# Editing a nanobody against Paramecium programmed cell death protein 5

The surface that the nanobody covered on programmed cell death protein 5 from Paramecium consisted of two helical stretches and the loop between them. The helices presented a tryptophan, leucines and alanines among glutamines and charged side chains, while the loop offered backbone groups available for hydrogen bonding.

Target sequence: MDQLDQKQLEQLKQQQAQKEQMEEIKKSILTQILTPEAKQRLANIKLVKPEKAELIEVQLCQWAKQGKITNQLSEDELIKLLEAAEGQKKQETKVTFQRRKLSSDDDDDI

Starting nanobody: QVKLEESGGGLVQAGRSLRLSCAASEHIFSSFLMGWFRQAPGKERESVAVILISGRTLSYADSVKGRFTISRDNAKKTLYLQMNSLKPEDTAVYYCAAPSLSPSGGDSWGQGTQVTVSS

Co-folded model of the target and the binder:
């Protein structure tokens, strides 16, 4: 029906507008909590490792909204955050894998 | 095993000072950031102060700026919160925590220590 198609189109336009608004809010928050040098570093990382950069951007925005970041992070501090996130990601994967094996009695794991 | 353990809470008169301590395991104390958080009865848990592993303070809540000081002692693996000029509105359970670096990960929290400030 033509009215259902128009409603679907309006829903898609609303979804796109909401997505764009969320990106602007994210950009505004990142500008407030990152020094210009840190922001540029994150942008460069996004070009090479876009999934890693996006995860860090989401985490930084969550921390800012929770009041955990009110002073700007420097470039060096962002680099250390990225390194720490990589190490924590590997350790969480290992722990989750081992815990599942012990709890589920799975024999294809350690 | 105890990963995070807060101490130093208690009943104190308004205007006085109190120092909270948080003993942490080596793994938790090596986190990129650690912080103090508090939850008053009937309220959401809120961030009080956050410190980077480097010792640089990343944040204070507006309500505690100038009165509270977060610090860490790497040799003792201990996080501190010095609370001066205490007010009745500072009454809460205070938690030490190491927020997760991953959106899907869980934060590490202590059991909490009660701080009660009488008027």
């Amino acid at each position: 029906m033509d009215q259902l198609d128009q409603k679907q189109l309006e829903q898609l336009k609303q979804q796109q507008a909401q997505k764009e608004q969320m990106e602007e809010i994210k950009k505004s928050i990142l500008t407030q909590i990152l020094t210009p040098e840190a922001k540029q570093r994150l942008a460069n990382i996004k070009l090479v490792k876009p999934e890693k950069a996006e995860l860090i951007e989401v985490q930084l925005c969550q921390w800012a909204k929770q009041g955990k970041i009110t002073n700007q992070l420097s470039e060096d501090e962002l680099i250390k955050l990225l390194e720490a996130a990589e190490g924590q990601k590997k350790q969480e994967t290992k722990v989750t894998f081992q815990r599942r094996k012990l709890s589920s009695d799975d024999d294809d794991d350690i | 095993q105890v990963k995070l353990e807060e101490s130093g809470g208690g009943l104190v008169q308004a205007g006085r000072s109190l120092r909270l301590s948080c003993a942490a395991s080596e793994h938790i104390f090596s986190s990129f950031l650690m912080g103090w958080f508090r939850q008053a009865p009937g309220k959401e848990r809120e961030s009080v102060a956050v410190i980077l592993i480097s010792g640089r303070t990343l944040s204070y809540a507006d309500s505690v700026k100038g009165r509270f000081t977060i610090s860490r002692d790497n040799a003792k693996k201990t996080l501190y919160l010095q609370m001066n000029s205490l007010k009745p509105e500072d009454t809460a359970v205070y938690y030490c925590a190491a927020p997760s670096l991953s959106p899907s990960g869980g934060d590490s929290w202590g059991q909490g220590t009660q701080v009660t400030v009488s008027s």

Residues are numbered sequentially along each chain, not by an antibody convention. Each candidate carried one edit to the parent, meaning the best design up to that point. All structures and outcomes were computed, and none was confirmed by experiment.

## Phe32→Tyr

Binder Phe32, in CDR1, rested against target Lys80 and Leu81. Changing it to tyrosine was predicted to be a large setback. The candidate could not be placed reliably on the target, so its contacts were unknown. One possible reading is that the site had neither room nor a polar partner for the added hydroxyl.

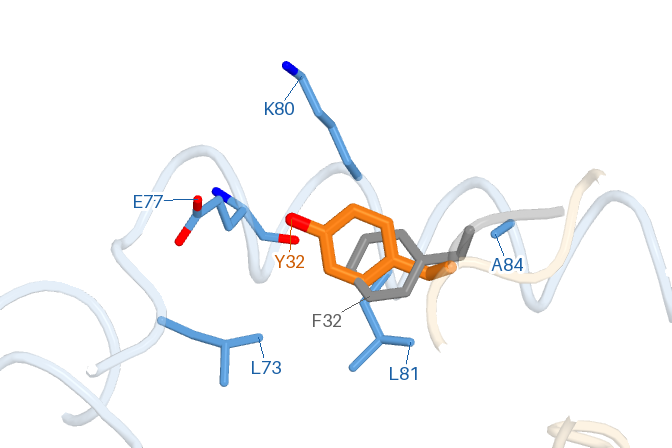
Phe32→Tyr, with the old side chain in gray, the new one in orange, and target Leu73, Glu77, Lys80, Leu81 and Ala84 in blue. These views use one predicted model apiece and draw its polar contacts as dashes; the text counts only contacts that most of the models share.

## Val50→Tyr

In CDR2, binder Val50 touched Lys68 of the target loop. For modelled binding, tyrosine at this position was strongly detrimental. No dependable arrangement of the complex emerged. The aromatic ring may have been too large for the space that valine filled beside the lysine.

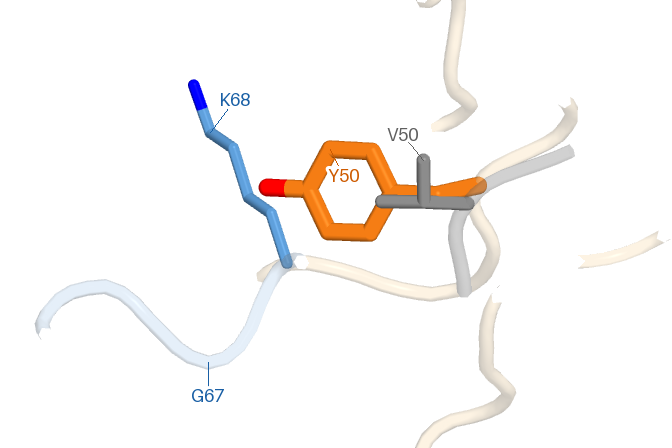
Val50→Tyr beside target Gly67 and Lys68.

## Leu58→Thr

The side chain of binder Leu58, in CDR2, lay against target Ile69 and Leu73, while its backbone hydrogen-bonded to target Thr70 and Asn71. Much weaker binding was computed for Leu58→Thr, and the binding geometry became uncertain. Threonine has the same backbone groups as leucine, which suggests that the longer nonpolar side chain was needed to hold this segment against the target loop.

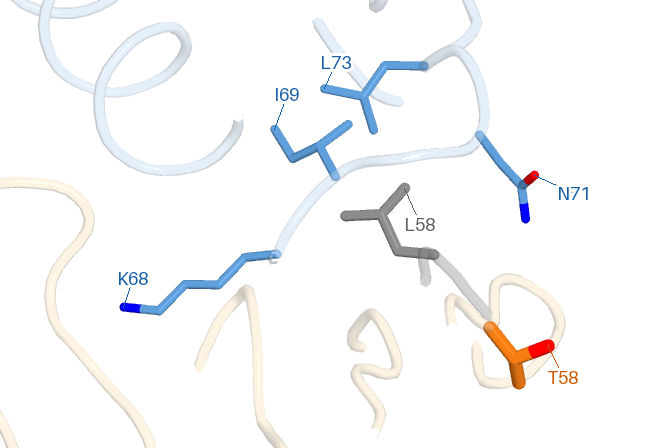
Leu58→Thr laid onto the parent's pose, with target Lys68, Ile69, Asn71 and Leu73.

## Ser59→Asn

Binder Ser59, in CDR2, hydrogen-bonded to the backbone of target Gly67 and Lys68 and touched target Lys68, Ile69 and Thr70. Asparagine here strongly disfavored predicted binding.

The new residue contacted target Thr70 and bonded to its backbone and side chain, and binder Ser47 gained a bond to the backbone of target Gly67. However, backbone hydrogen bonds from binder Thr57 to target Asn71 and from binder Leu58 to target Thr70 disappeared. The larger side chain apparently made its own bonds at the expense of a more valuable backbone pairing.

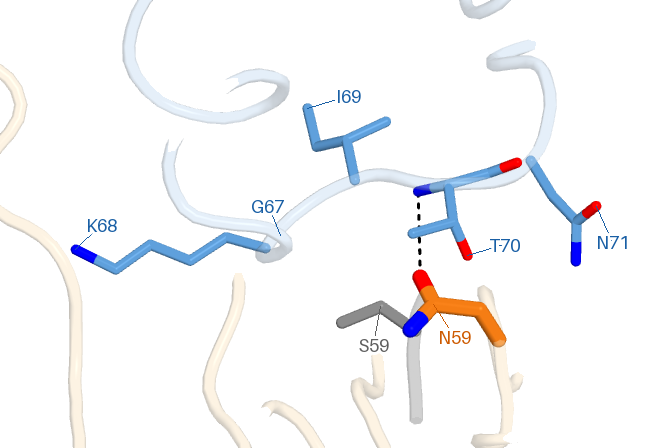
Ser59→Asn along the target loop from Gly67 to Asn71.

## Phe32→Ala

This edit removed the ring with which binder Phe32 met target Lys80 and Leu81. Next to the parent, the candidate was predicted to bind far worse.

The nanobody shifted, and the backbone of its Ala32 bonded to target Gln59. Binder Phe37 and Val50 now touched target Trp63, and binder Ile53 reached target Leu81. Meanwhile, binder Leu52 lost contact with target Glu77, and the backbone pairing of binder Thr57 and Leu58 with the target loop partly came apart. The ring therefore seemed to help set the position of the whole nanobody.

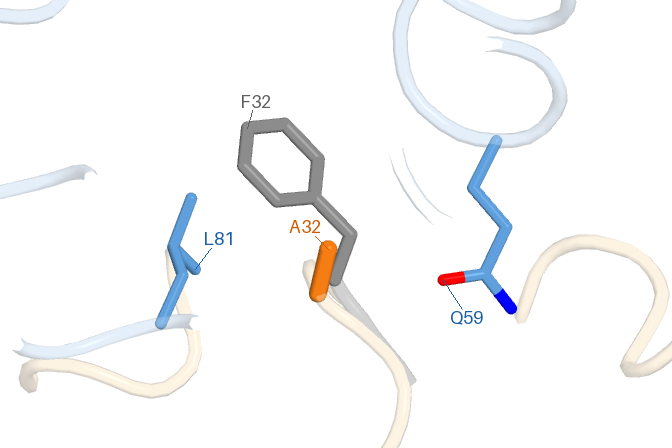
Phe32→Ala with the parent laid onto the new pose, showing target Gln59 and Leu81.

## Leu52→Asn

Binder Leu52, in CDR2, sat against target Leu73 and Glu77. In the prediction, its replacement by asparagine amounted to a major setback, with no trustworthy placement of the nanobody. The two side chains are broadly similar in size, so the likely cause was the arrival of a polar amide where the target leucine favored a hydrocarbon neighbor.

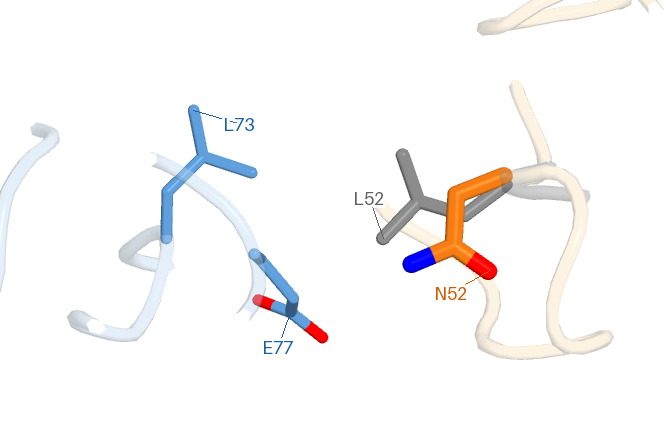
Leu52→Asn laid onto the parent's pose, near target Leu73 and Glu77.

## Ser100→Val

In CDR3, binder Ser100 only grazed target Gln59, Trp63, Gln88 and Glu92. Valine here was predicted to be a setback. It made no consistent contact with the target, and the contacts offered little explanation for the loss. A branched side chain may have altered the preferred shape of CDR3.

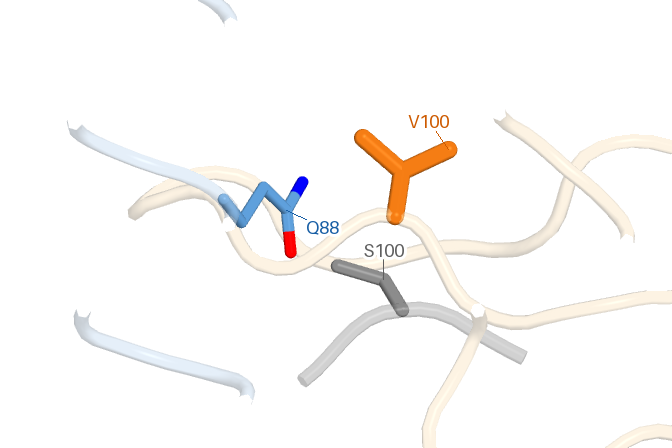
Ser100→Val with the parent laid onto the new pose, near target Gln88.

## Phe32→Ser

Serine replaced the binder phenylalanine that leaned on target Lys80 and Leu81. For expected binding, the edit was severely detrimental, and it left the structure of the complex unresolved. Like alanine, serine probably left uncovered the nonpolar surface that the ring had buried.

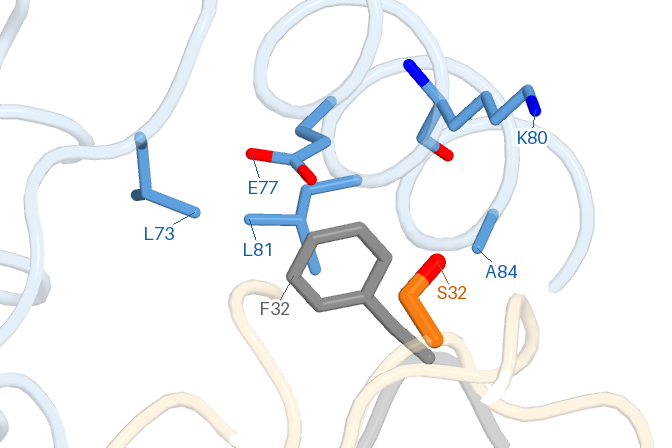
Phe32→Ser among target Leu73, Glu77, Lys80, Leu81 and Ala84.

## Ile53→Trp

Binder Ile53, in CDR2, had no persistent contact with the target. Tighter binding was computed for Ile53→Trp, and this candidate became the parent.

The tryptophan lay against target Glu77 and Lys80, although binder Ser59 lost its contact with target Ile69. Glutamate and lysine both carry methylene groups beneath their charged tips, and a broad indole ring can cover these while leaving the charges in water. The gain plausibly came from reaching surface that isoleucine had left unused.

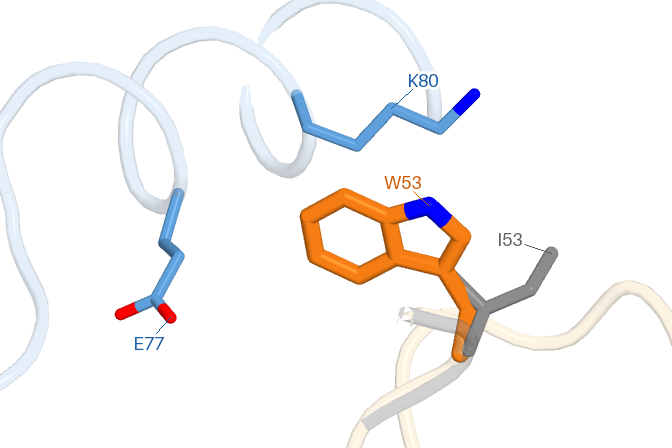
Ile53→Trp beside target Glu77 and Lys80.

## Phe32→Leu

In the parent carrying Trp53, binder Phe32 touched target Trp63, Glu77, Lys80 and Leu81. Leucine at this position heavily disfavored modelled binding, and no reliable complex was obtained. Hydrophobic character alone thus appeared insufficient. Together with tyrosine, alanine and serine, this result pointed to a site fitted to the size and flat shape of an unsubstituted phenyl ring.

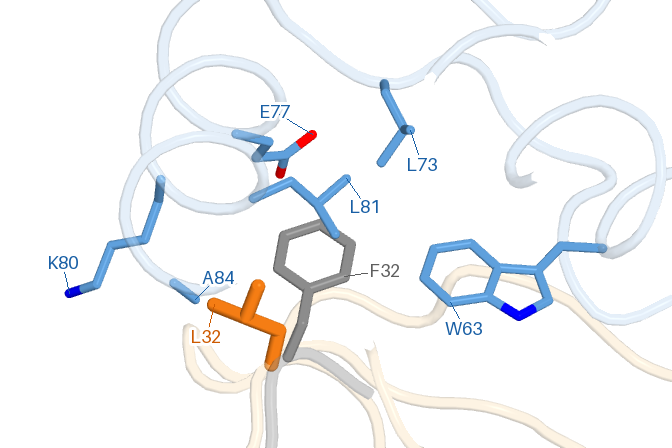
Phe32→Leu with target Trp63, Leu73, Glu77, Lys80, Leu81 and Ala84.

## Leu52→Arg

Arginine took the place of binder Leu52, which contacted target Leu73 and Glu77. Compared with the parent, this candidate was expected to bind far worse, and its position on the target was uncertain. Although arginine can pair with glutamate, a nearby opposite charge did not ensure a benefit. As with asparagine, losing a compact nonpolar partner for target Leu73 probably mattered more.

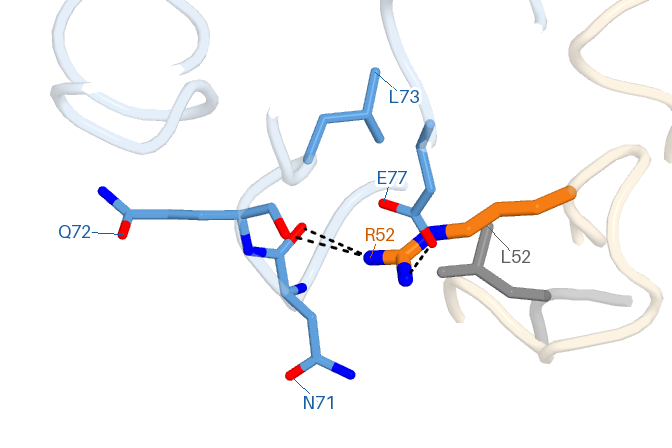
Leu52→Arg near target Asn71, Gln72, Leu73 and Glu77.

## Ser100→Asp

In this parent, binder Ser100 lightly brushed target Gln59 and Trp63. The computed verdict on aspartate was a setback. The new residue made only glancing contact with target Gln59 and Gln88, which did not account for the result. Since both a nonpolar and an acidic replacement had fared worse, the small size of serine may have been what suited this part of CDR3.

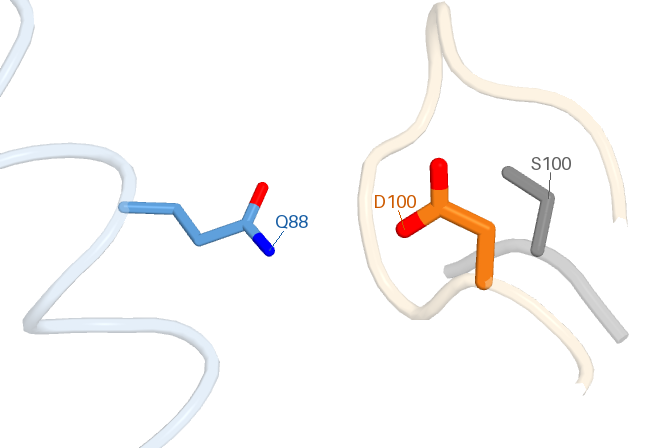
Ser100→Asp near target Gln88.

## Ser59→Trp

Binder Ser59 bonded to the backbone of target Gly67 and Lys68 and nestled against target Lys68 and Thr70. Tryptophan here was predicted to be a large step backward, and the candidate had no well-defined binding mode. The edit removed a hydroxyl and added considerable bulk. As the asparagine candidate had suggested, close approach to the target loop seemed to require a small residue.

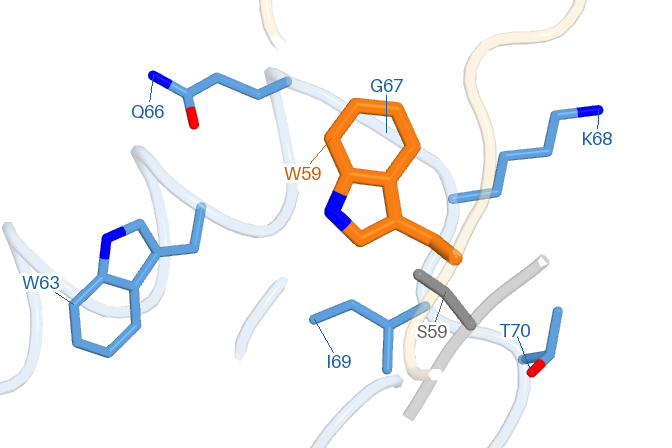
Ser59→Trp with target Trp63 and the stretch from Gln66 to Thr70.

## Ser102→Leu

Binder Ser102, in CDR3, had no regular partner on the target. For predicted binding, leucine here was beneficial, and the candidate became the parent, carrying both Trp53 and Leu102.

The leucine side chain settled against target Gln88 and Lys89, and its backbone hydrogen-bonded to target Gln59. Neighboring binder Pro103 gained contacts with target Leu55 and Val58, and binder Ser59 again touched target Ile69. By covering the hydrocarbon portions of long polar side chains, leucine may have helped seat CDR3 against both helical stretches.

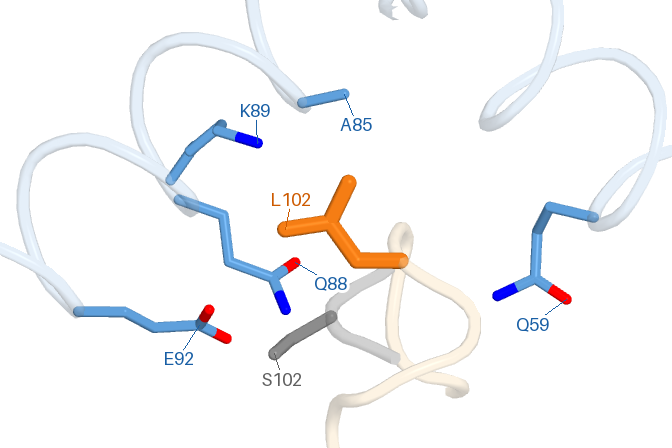
Ser102→Leu among target Gln59, Ala85, Gln88, Lys89 and Glu92.

## Pro99→Met

Binder Pro99, in CDR3, rested on target Lys68. Weaker binding was computed for Pro99→Met. Methionine kept that contact and also reached target Trp63, but binder Leu58 and Ser59 both lost touch with target Ile69. The longer side chain may have disturbed the fit between CDR2 and the target loop, or the rigidity of proline may have supported CDR3.

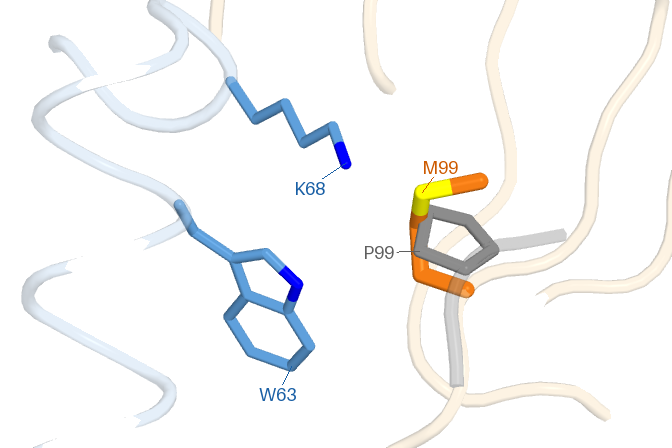
Pro99→Met beside target Trp63 and Lys68.

## Gly105→His

Binder Gly105, in CDR3, made only marginal contact with target Gln88 and Glu92. Histidine at this position disfavored modelled binding.

It formed a hydrogen bond to target Glu92, but binder Ser100 and Leu101 lost their hydrogen bonds to target Gln88, and binder Pro103 parted from target Val58. Glycine permits tight turns that other residues adopt poorly, so the new bond probably came with a less favorable shape for CDR3.

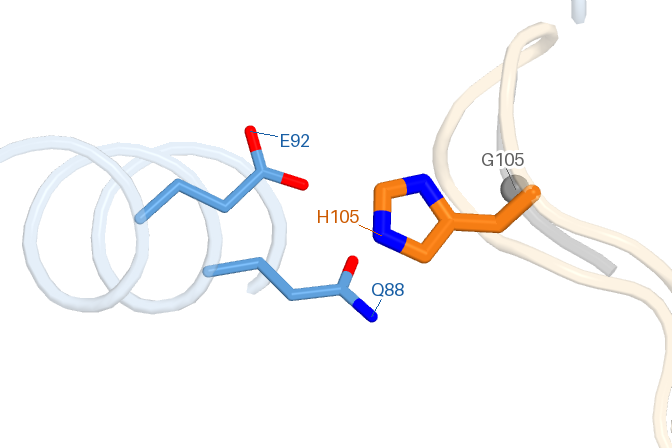
Gly105→His near target Gln88 and Glu92.

## Leu33→Gln

In CDR1, binder Leu33 pressed against target Trp63. Relative to the parent, the glutamine candidate was predicted to bind much worse, and no credible placement was found for it. A polar amide is costly to bury without hydrogen-bond partners, which may have made it a poor substitute for leucine against the indole ring.

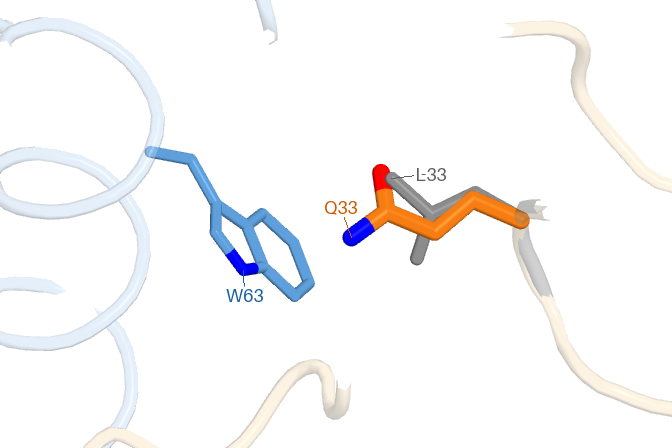
Leu33→Gln laid onto the parent's pose, beside target Trp63.

## Leu101→Val

Binder Leu101, in CDR3, contacted target Trp63, Leu81, Ala84 and Ala85, and its backbone bonded to target Gln88. Overall, the prediction for Leu101→Val was a neutral change, and the parent was retained.

Valine touched the same nonpolar residues and lay against target Gln88, though without the hydrogen bond. Binder Leu102 also gained a contact with target Ala85. The patch apparently accepted either aliphatic side chain, perhaps with some compensation from the neighboring leucine.

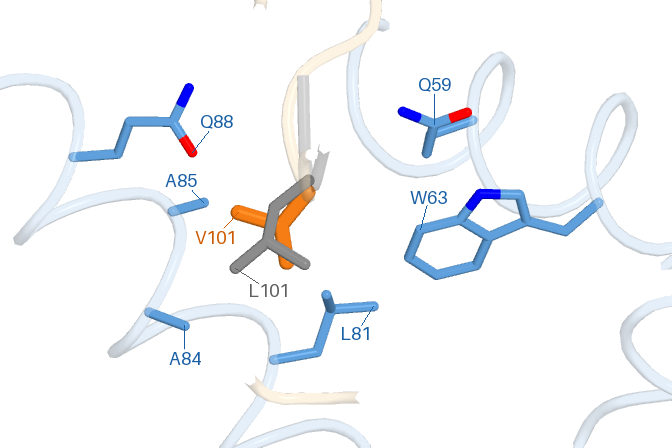
Leu101→Val with target Gln59, Trp63, Leu81, Ala84, Ala85 and Gln88.

## Ile53→Trp/Ser102→Leu

The best design overall carried Ile53→Trp/Ser102→Leu. It was predicted to bind far better than the starting nanobody, and its interface was modelled with confidence.

Final nanobody: QVKLEESGGGLVQAGRSLRLSCAASEHIFSSFLMGWFRQAPGKERESVAVILWSGRTLSYADSVKGRFTISRDNAKKTLYLQMNSLKPEDTAVYYCAAPSLLPSGGDSWGQGTQVTVSS

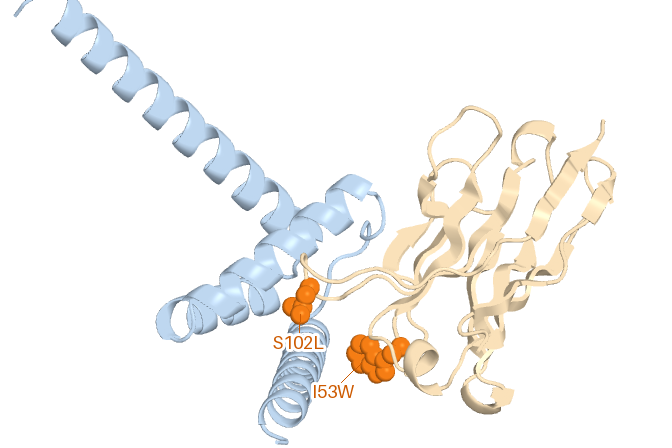
The whole final complex, with the target in pale blue, the binder in pale orange, and the side chains from Ile53→Trp/Ser102→Leu as orange spheres.

## What this target wants from a binder

The predictions favored a closely fitted nonpolar center over target Trp63, Ile69, Leu73 and Leu81. On the binder, this meant phenylalanine at position 32, leucines at 33, 52 and 58, and either leucine or valine at 101. Every replacement tried at 32 was very costly, as were the polar or charged replacements at 33, 52 and 58.

Along the target loop, the predictions favored preserving the backbone hydrogen bonds from binder Thr57 and Leu58 to target Thr70 and Asn71, with a small serine at binder position 59. Compact binder residues, Val50 and Pro99, suited the space around target Lys68. Binder Phe37 also touched that lysine, and binder Arg56 formed a salt bridge with target Glu77, but neither was tested by an edit.

The predicted gains came where a binder residue had lacked a lasting contact and a larger hydrophobic side chain could reach a helix: tryptophan at 53 against target Glu77 and Lys80, and leucine at 102 against target Gln88 and Lys89. Added bulk did not help at every loosely engaged position, since the small binder residues Ser100 and Gly105 were preferred to their replacements. The predictions thus favored extending the interface while leaving its center intact, and avoiding edits that added a local contact but broke the existing hydrogen bonds or packing of CDR2 and CDR3.